# Design review: a minibinder against DivK

The binder covered a patch of helices and neighbouring loops, mixing hydrophobic and charged side chains, on the polar-differentiation response regulator DivK from Betaproteobacteria.

Target sequence: MGRRLLLVEDDERSRRLLVDVLGYYGFEVVSVGSGEEAIEVARRSLPDAALLDIQLPGISGFEVLAALRSMQGTDRLPILAVTASVMHEERARILEAGFDAYVPKPVNIRELTELLQRLLPESGPHDRG

Starting binder, 63 residues: PSPEKLIERALSYYLDITPIYVNKLKNASDEEFDKIAEEFLMRLKFVASLFGEAIAIRIEEEQ

Here is the predicted structure of the unmutated complex.
Amino acid sequence: MGRRLLLVEDDERSRRLLVDVLGYYGFEVVSVGSGEEAIEVARRSLPDAALLDIQLPGISGFEVLAALRSMQGTDRLPILAVTASVMHEERARILEAGFDAYVPKPVNIRELTELLQRLLPESGPHDRG
Amino acid sequence: PSPEKLIERALSYYLDITPIYVNKLKNASDEEFDKIAEEFLMRLKFVASLFGEAIAIRIEEEQ
Repeated sequence: MGRRLLLVEDDERSRRLLVDVLGYYGFEVVSVGSGEEAIEVARRSLPDAALLDIQLPGISGFEVLAALRSMQGTDRLPILAVTASVMHEERARILEAGFDAYVPKPVNIRELTELLQRLLPESGPHDRG
Repeated sequence: PSPEKLIERALSYYLDITPIYVNKLKNASDEEFDKIAEEFLMRLKFVASLFGEAIAIRIEEEQ
């Protein structure tokens, strides 16, 4: 199986498109519309990475991050923040909170897939590990 | 899904959101207008990125 992603995005239409394009690139996407759902999904089965919108209705992406990091086995789990803001102070706050990177809106598909492939590299046919 | 399906879904997304934002802009105050227009532009850039990626993949596969 490919690389399993937890996608948290409250806009259903954007969520559907992201699921489709990331699936094309071999990611298995579990998508939810709220932070509360994200925590429940991760409790049942940890993803290999998470892509969290910072601003969610209800609990925020920061609260989801904290909850995910409190689970066993998540220390090295890549968790990415999706944000409309790239102000210097907000970038620093995102990384200080424990996100591994941020993804600016509007999401550029090529840039996102390249980032995810670096964080979740596929096994190559000549892997000697 | 295939690159053809990605194109179809990008077009469907574009067609779904456009009348929503046209209606929002028609009814917006001056301050609301700029915020709504920025949201629409962000969504258009998102779908354009998907559309362009899917087209590029299809062209590369035909070569």

Every structure here was predicted, and every binding outcome was inferred from those predictions rather than measured. Each round mutated the incumbent, the best binder so far, and was judged against it.

## Round 1

P to M at position 1 and A to K at position 56 were applied to a start with no reliable pose, and so no assignable contacts. Predicted binding improved, and both were kept. M1, in the terminal loop, rested against target D20 and Y24, while K56 in helix 2 lay near the like-charged target R110. Methionine seemed the likelier contributor, though neither was tested alone.

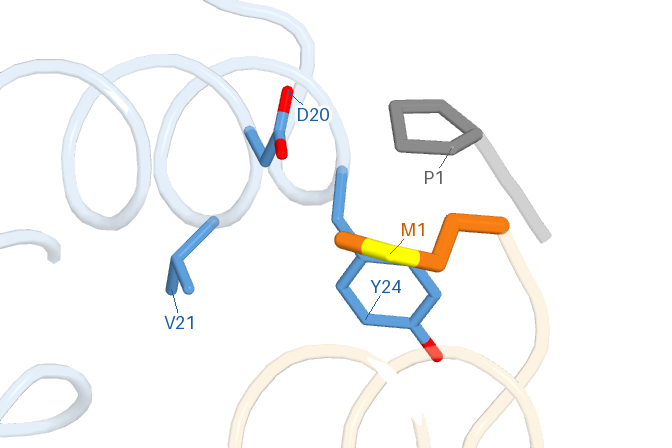
P to M at position 1, with the old side chain gray, the new one orange, and target D20, V21 and Y24 blue. These views use one predicted model apiece and draw its polar contacts as dashes; the discussion ignores those that don't recur across predictions.

## Round 2

R to K at position 9 and E to K at position 60 altered residues that formed salt bridges with target D20 and R110, respectively. Predicted binding was essentially unchanged, and the incumbent stayed. K9 preserved its bridge, whereas K60 made no lasting contact, suggesting that the second bridge was dispensable.

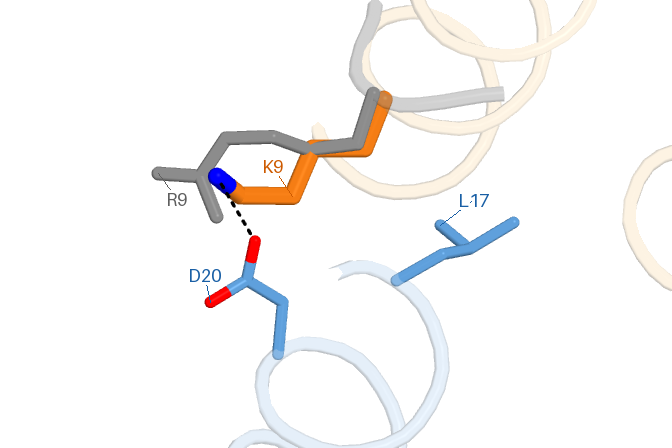
R to K at position 9, beside target L17 and D20.

## Round 3

R to Y at position 43 replaced a helix 2 arginine that paired with target D11 and hydrogen-bonded to target S14. The variant underperformed in silico and was dropped. It could not be placed reliably, plausibly because tyrosine offered the aspartate no positive charge.

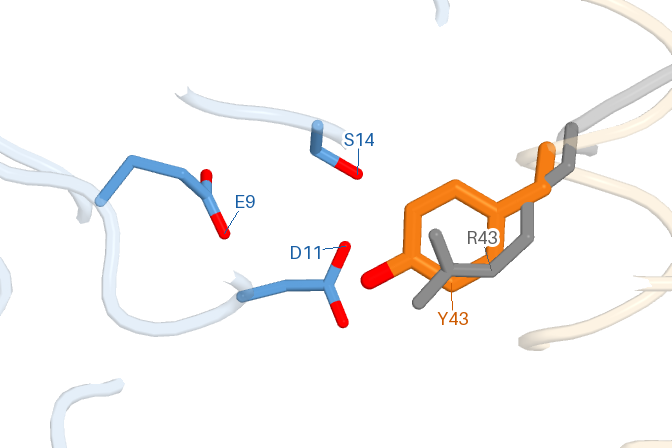
R to Y at position 43, with target E9, D11 and S14.

## Round 4

D to E at position 16 lengthened a helix 1 side chain that only grazed target R13 and R16. It came out ahead in the prediction and was retained. The glutamate formed salt bridges with both arginines, its extra methylene probably supplying the reach.

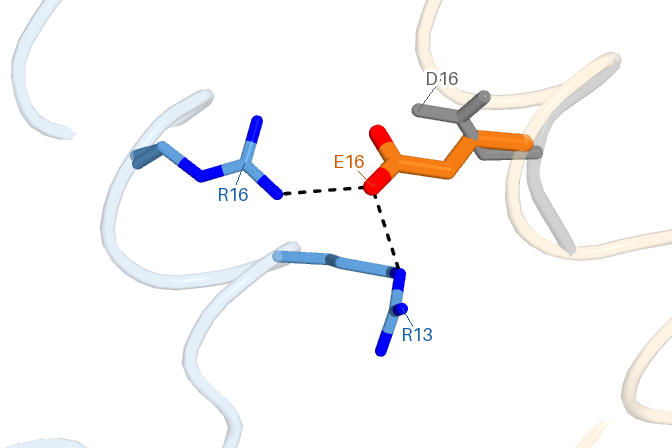
D to E at position 16, with target R13 and R16.

## Round 5

R to G at position 9 removed the helix 1 side chain that bridged to target D20. Predicted binding was reduced, so the incumbent stood. G9 merely brushed target L17; elsewhere, binder R43 lost its packing against target D11 and binder K56 met target R110. The missing bridge or a more flexible helix may have been responsible.

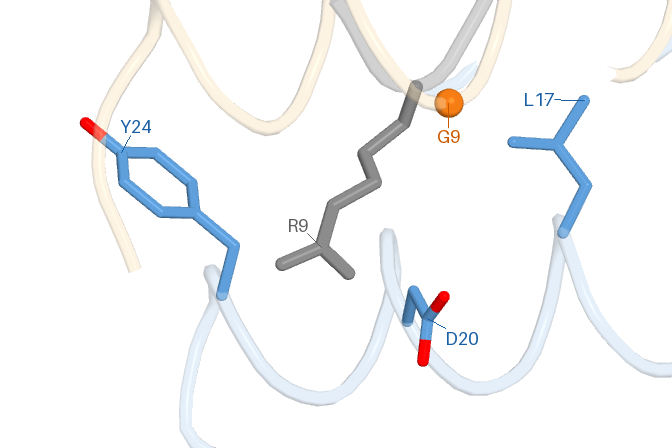
R to G at position 9, with target L17, D20 and Y24.

## Round 6

K to E at position 45 reversed the charge of a helix 2 residue lying against target P106. The prediction was about level, and lysine stayed. Glutamate leaned on the same proline, suggesting a contact indifferent to charge.

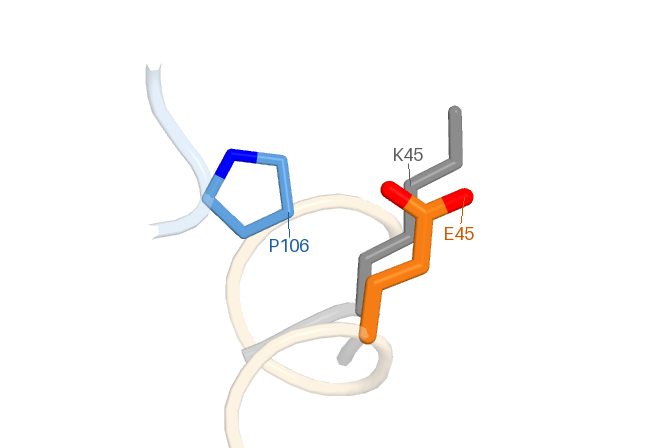
K to E at position 45, beside target P106.

## Round 7

E to W at position 53 came with E to D at position 60. Both glutamates had bridged to target R110, and binder E53 also touched target I109 and hydrogen-bonded to target Y25. The pair came out far behind in the prediction and was discarded. No dependable pose remained. Since position 60 had tolerated lysine, the bulky tryptophan was the stronger suspect.

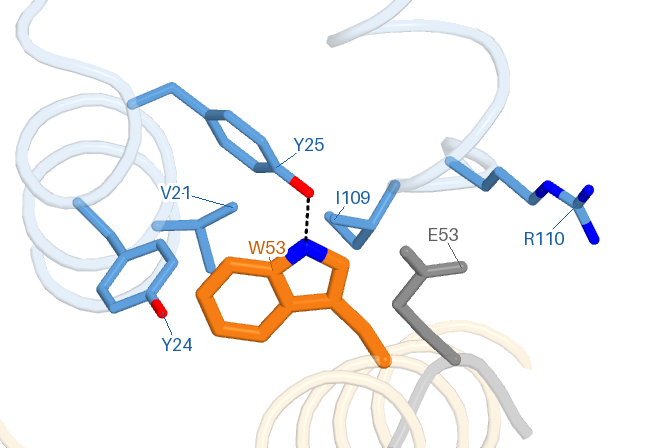
E to W at position 53, with target Y25, I109 and R110 among its neighbours.

## Round 8

E to D at position 32 changed a residue without steady target contact, and S to Q at position 49 changed one that skimmed target V107. Predicted binding hardly moved, and neither was kept. Q49 hydrogen-bonded to the backbone of target V107 and I109 and lay against target N108, yet these additions brought the pair no evident gain.

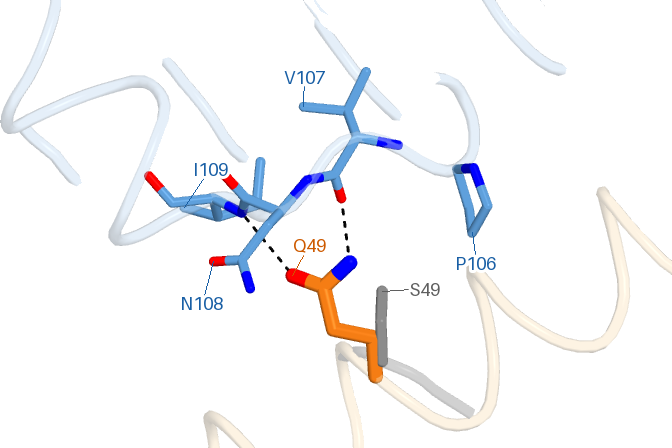
S to Q at position 49, with target P106, V107, N108 and I109.

## Round 9

K to E at position 45, against target P106, was combined with E to L at position 62, which lacked a stable partner. The variant roughly tied in silico, leaving the incumbent in place. E45 maintained the proline contact and L62 found none, consistent with a little-altered interface.

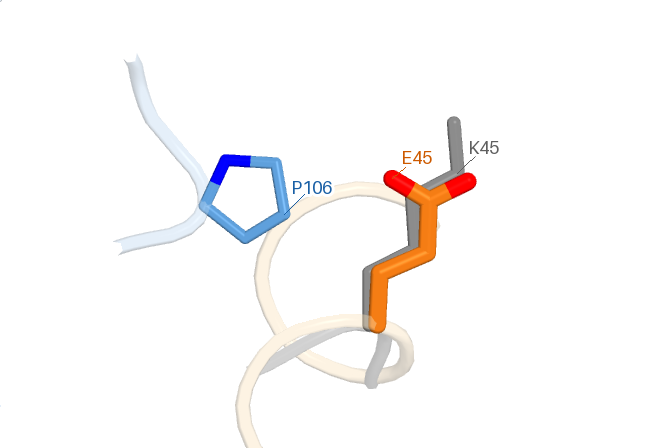
K to E at position 45, next to target P106.

## Round 10

R to K at position 9 and E to L at position 53 changed the salt-bridge partners of target D20 and R110, respectively. Predicted binding was about the same, and neither was adopted. K9 kept its bridge. L53 gave up glutamate's polar bonds but packed against target Y25 and I109, while binder L6, F46 and L50 each lost a contact. Leucine's hydrophobic fit may have offset those losses.

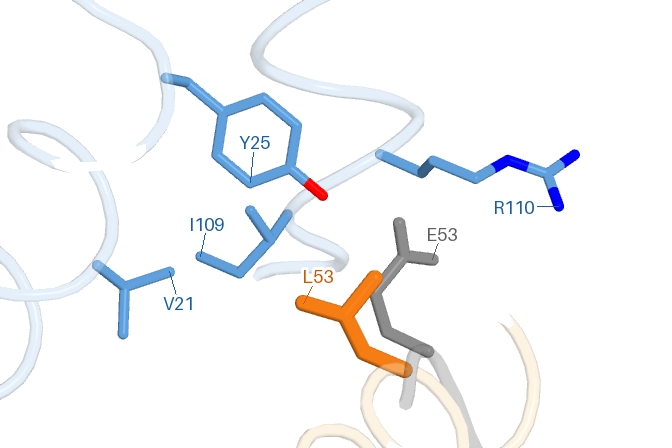
E to L at position 53, with target V21, Y25, I109 and R110.

## Round 11

P to V at position 3 in helix 1 and A to L at position 54 in helix 2 replaced residues with no persistent target contact. The variant came out far ahead in the prediction and became the incumbent. V3 only grazed target Y24, and L54 had no steady partner. Binder M1 and L6 gained packing on target D20, and L6 also on target Y24, while binder E16 and I20 lost some contact with the target's arginines. The helices may have settled differently, but the direct contacts did not explain so large a gain.

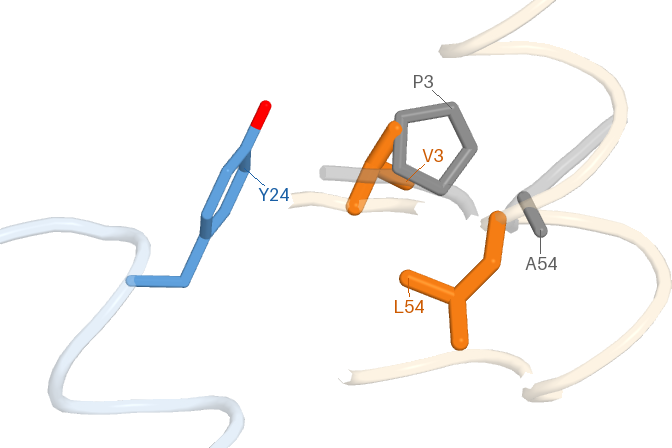
P to V at position 3 and A to L at position 54, with target Y24 and the old binder laid onto the new pose.

## Round 12

E to L at position 16 and E to K at position 53 replaced acids that bridged to target R13 and rested on target R110, respectively. Predicted binding was sharply reduced, and both were rejected. L16 touched target R13 without a charge pair, and K53 scarcely reached target Y25 and R110. Poorer charge matching was the likely cause, though each mutation's share was unresolved.

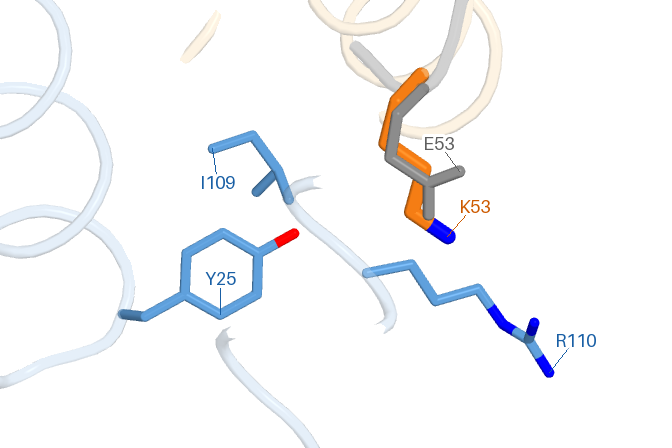
E to K at position 53, with target Y25, I109 and R110.

## Round 13

M to P at position 1 and R to G at position 9 altered two partners of target D20, one packing and one ionic. The variant performed comparably in silico, and the incumbent remained. P1 lightly touched target D20 and Y24, as G9 did target L17. The contacts did not explain why glycine was tolerated here, unlike in round 5; perhaps the packing gained in round 11 compensated.

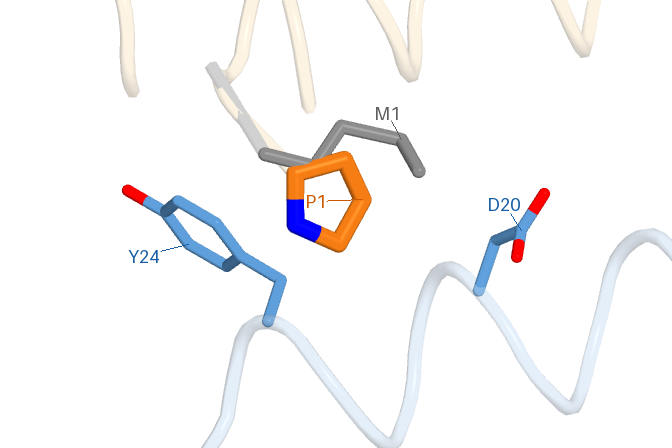
M to P at position 1, with target D20 and Y24.

## Round 14

L to N at position 6 changed a helix 1 residue nestled against target D20, V21 and Y24, and K to Y at position 45 changed the neighbour of target P106. The variant badly underperformed in silico and was set aside. Its pose became uncertain. Putting a polar amide into a largely hydrophobic contact was a plausible cause, although tyrosine's bulk could have contributed.

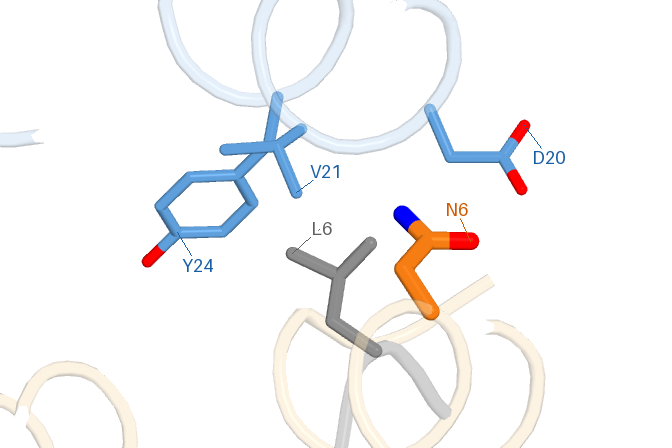
L to N at position 6, laid onto the earlier design's pose, with target D20, V21 and Y24.

## Round 15

E to D at position 39 shortened a helix 2 residue with no regular contact, while S to Q at position 49 replaced one that now brushed target N108. Predicted binding improved, and both were carried forward. Q49 hydrogen-bonded to target N108 and the backbone of target I109. Binder R43 gained a hydrogen bond to target S14, and binder F46 reached target I109. Glutamine had brought no gain in round 8, so any benefit probably depended on D39 or the round 11 mutations.

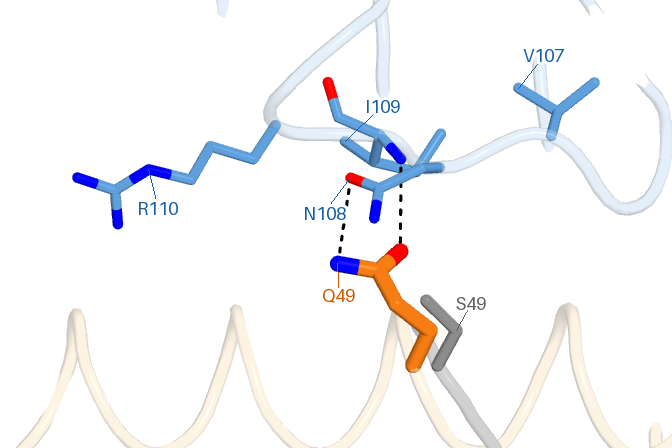
S to Q at position 49, with target V107, N108, I109 and R110.

## Round 16

I to E at position 20 replaced a helix 1 residue packed against target R13, and L to I at position 41 altered one with no steady target partner. The pair fell far behind in the prediction and was not kept. No trustworthy pose emerged, despite the potential for a new charge pair. Losing isoleucine's nonpolar surface may have mattered, as may altered packing within the binder.

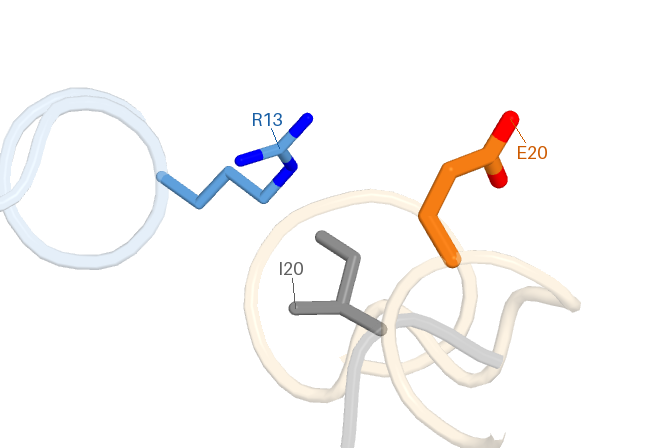
I to E at position 20, laid onto the earlier design's pose, with target R13.

## Round 17

R to G at position 9 and I to E at position 20 changed residues contacting target D20 and R13, respectively. Predicted binding was greatly reduced, and the incumbent held. G9 just reached target L17, binder E20 found no stable partner, and binder Y13 and R43 lost their hydrogen bonds to target S14. Together with round 16, this cast suspicion on glutamate at position 20, though it was never tested alone.

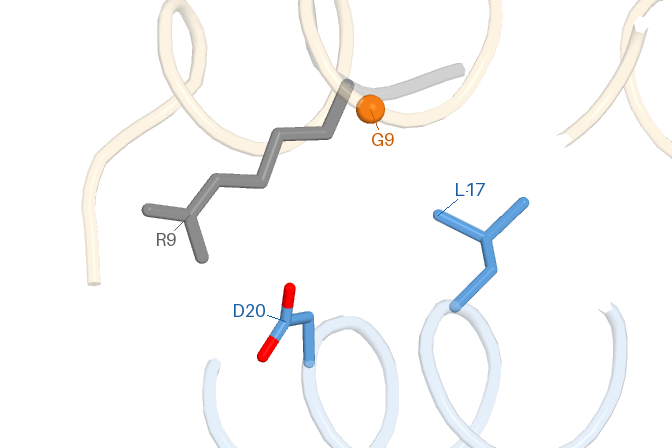
R to G at position 9, with target L17 and D20.

## The final design

The round 15 design was the best overall and far outperformed the start in silico, with a confidently modelled interface. It carried the new residues M1, V3, E16, D39, Q49, L54 and K56.

Final sequence: MSVEKLIERALSYYLEITPIYVNKLKNASDEEFDKIAEDFLMRLKFVAQLFGELIKIRIEEEQ

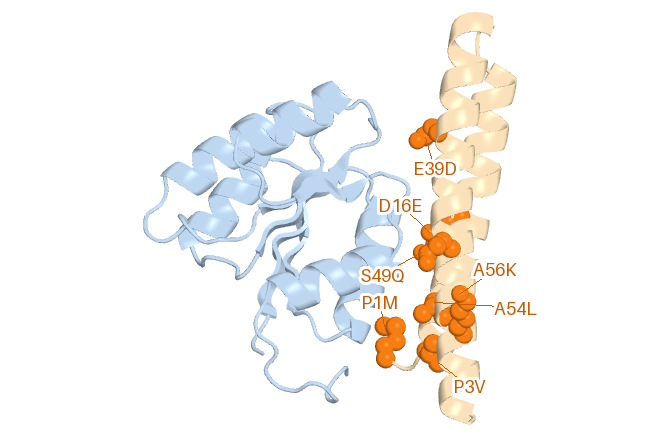
The final complex, with the target pale blue, the binder pale orange, and side chains that differ from the start as orange spheres.

## What this target wants from a binder

The predictions favored a hydrophobic centre. Binder L6 covered target V21 and Y24, while binder Y13, F46 and L50 together covered target L17, L18, V107 and I109. Those last three binder positions were never mutated, so their importance rested on modelled contacts alone.

Around that centre, the predictions favored long, complementary side chains: arginine at position 43 for target D11, glutamate at 16 for target R13 and, in the final context, glutamine at 49 for target N108 and the adjoining backbone. Arginine or lysine at 9 suited target D20 but was not always needed. Position 53 accepted glutamate or leucine, and position 45 either charge.

The predictions disfavored tyrosine at 43 and, less consistently, glycine at 9. On the weaker evidence of paired mutations, they also argued against asparagine at 6, leucine at 16, tyrosine at 45, tryptophan or lysine at 53, and glutamate in place of isoleucine at 20, even beside a target arginine.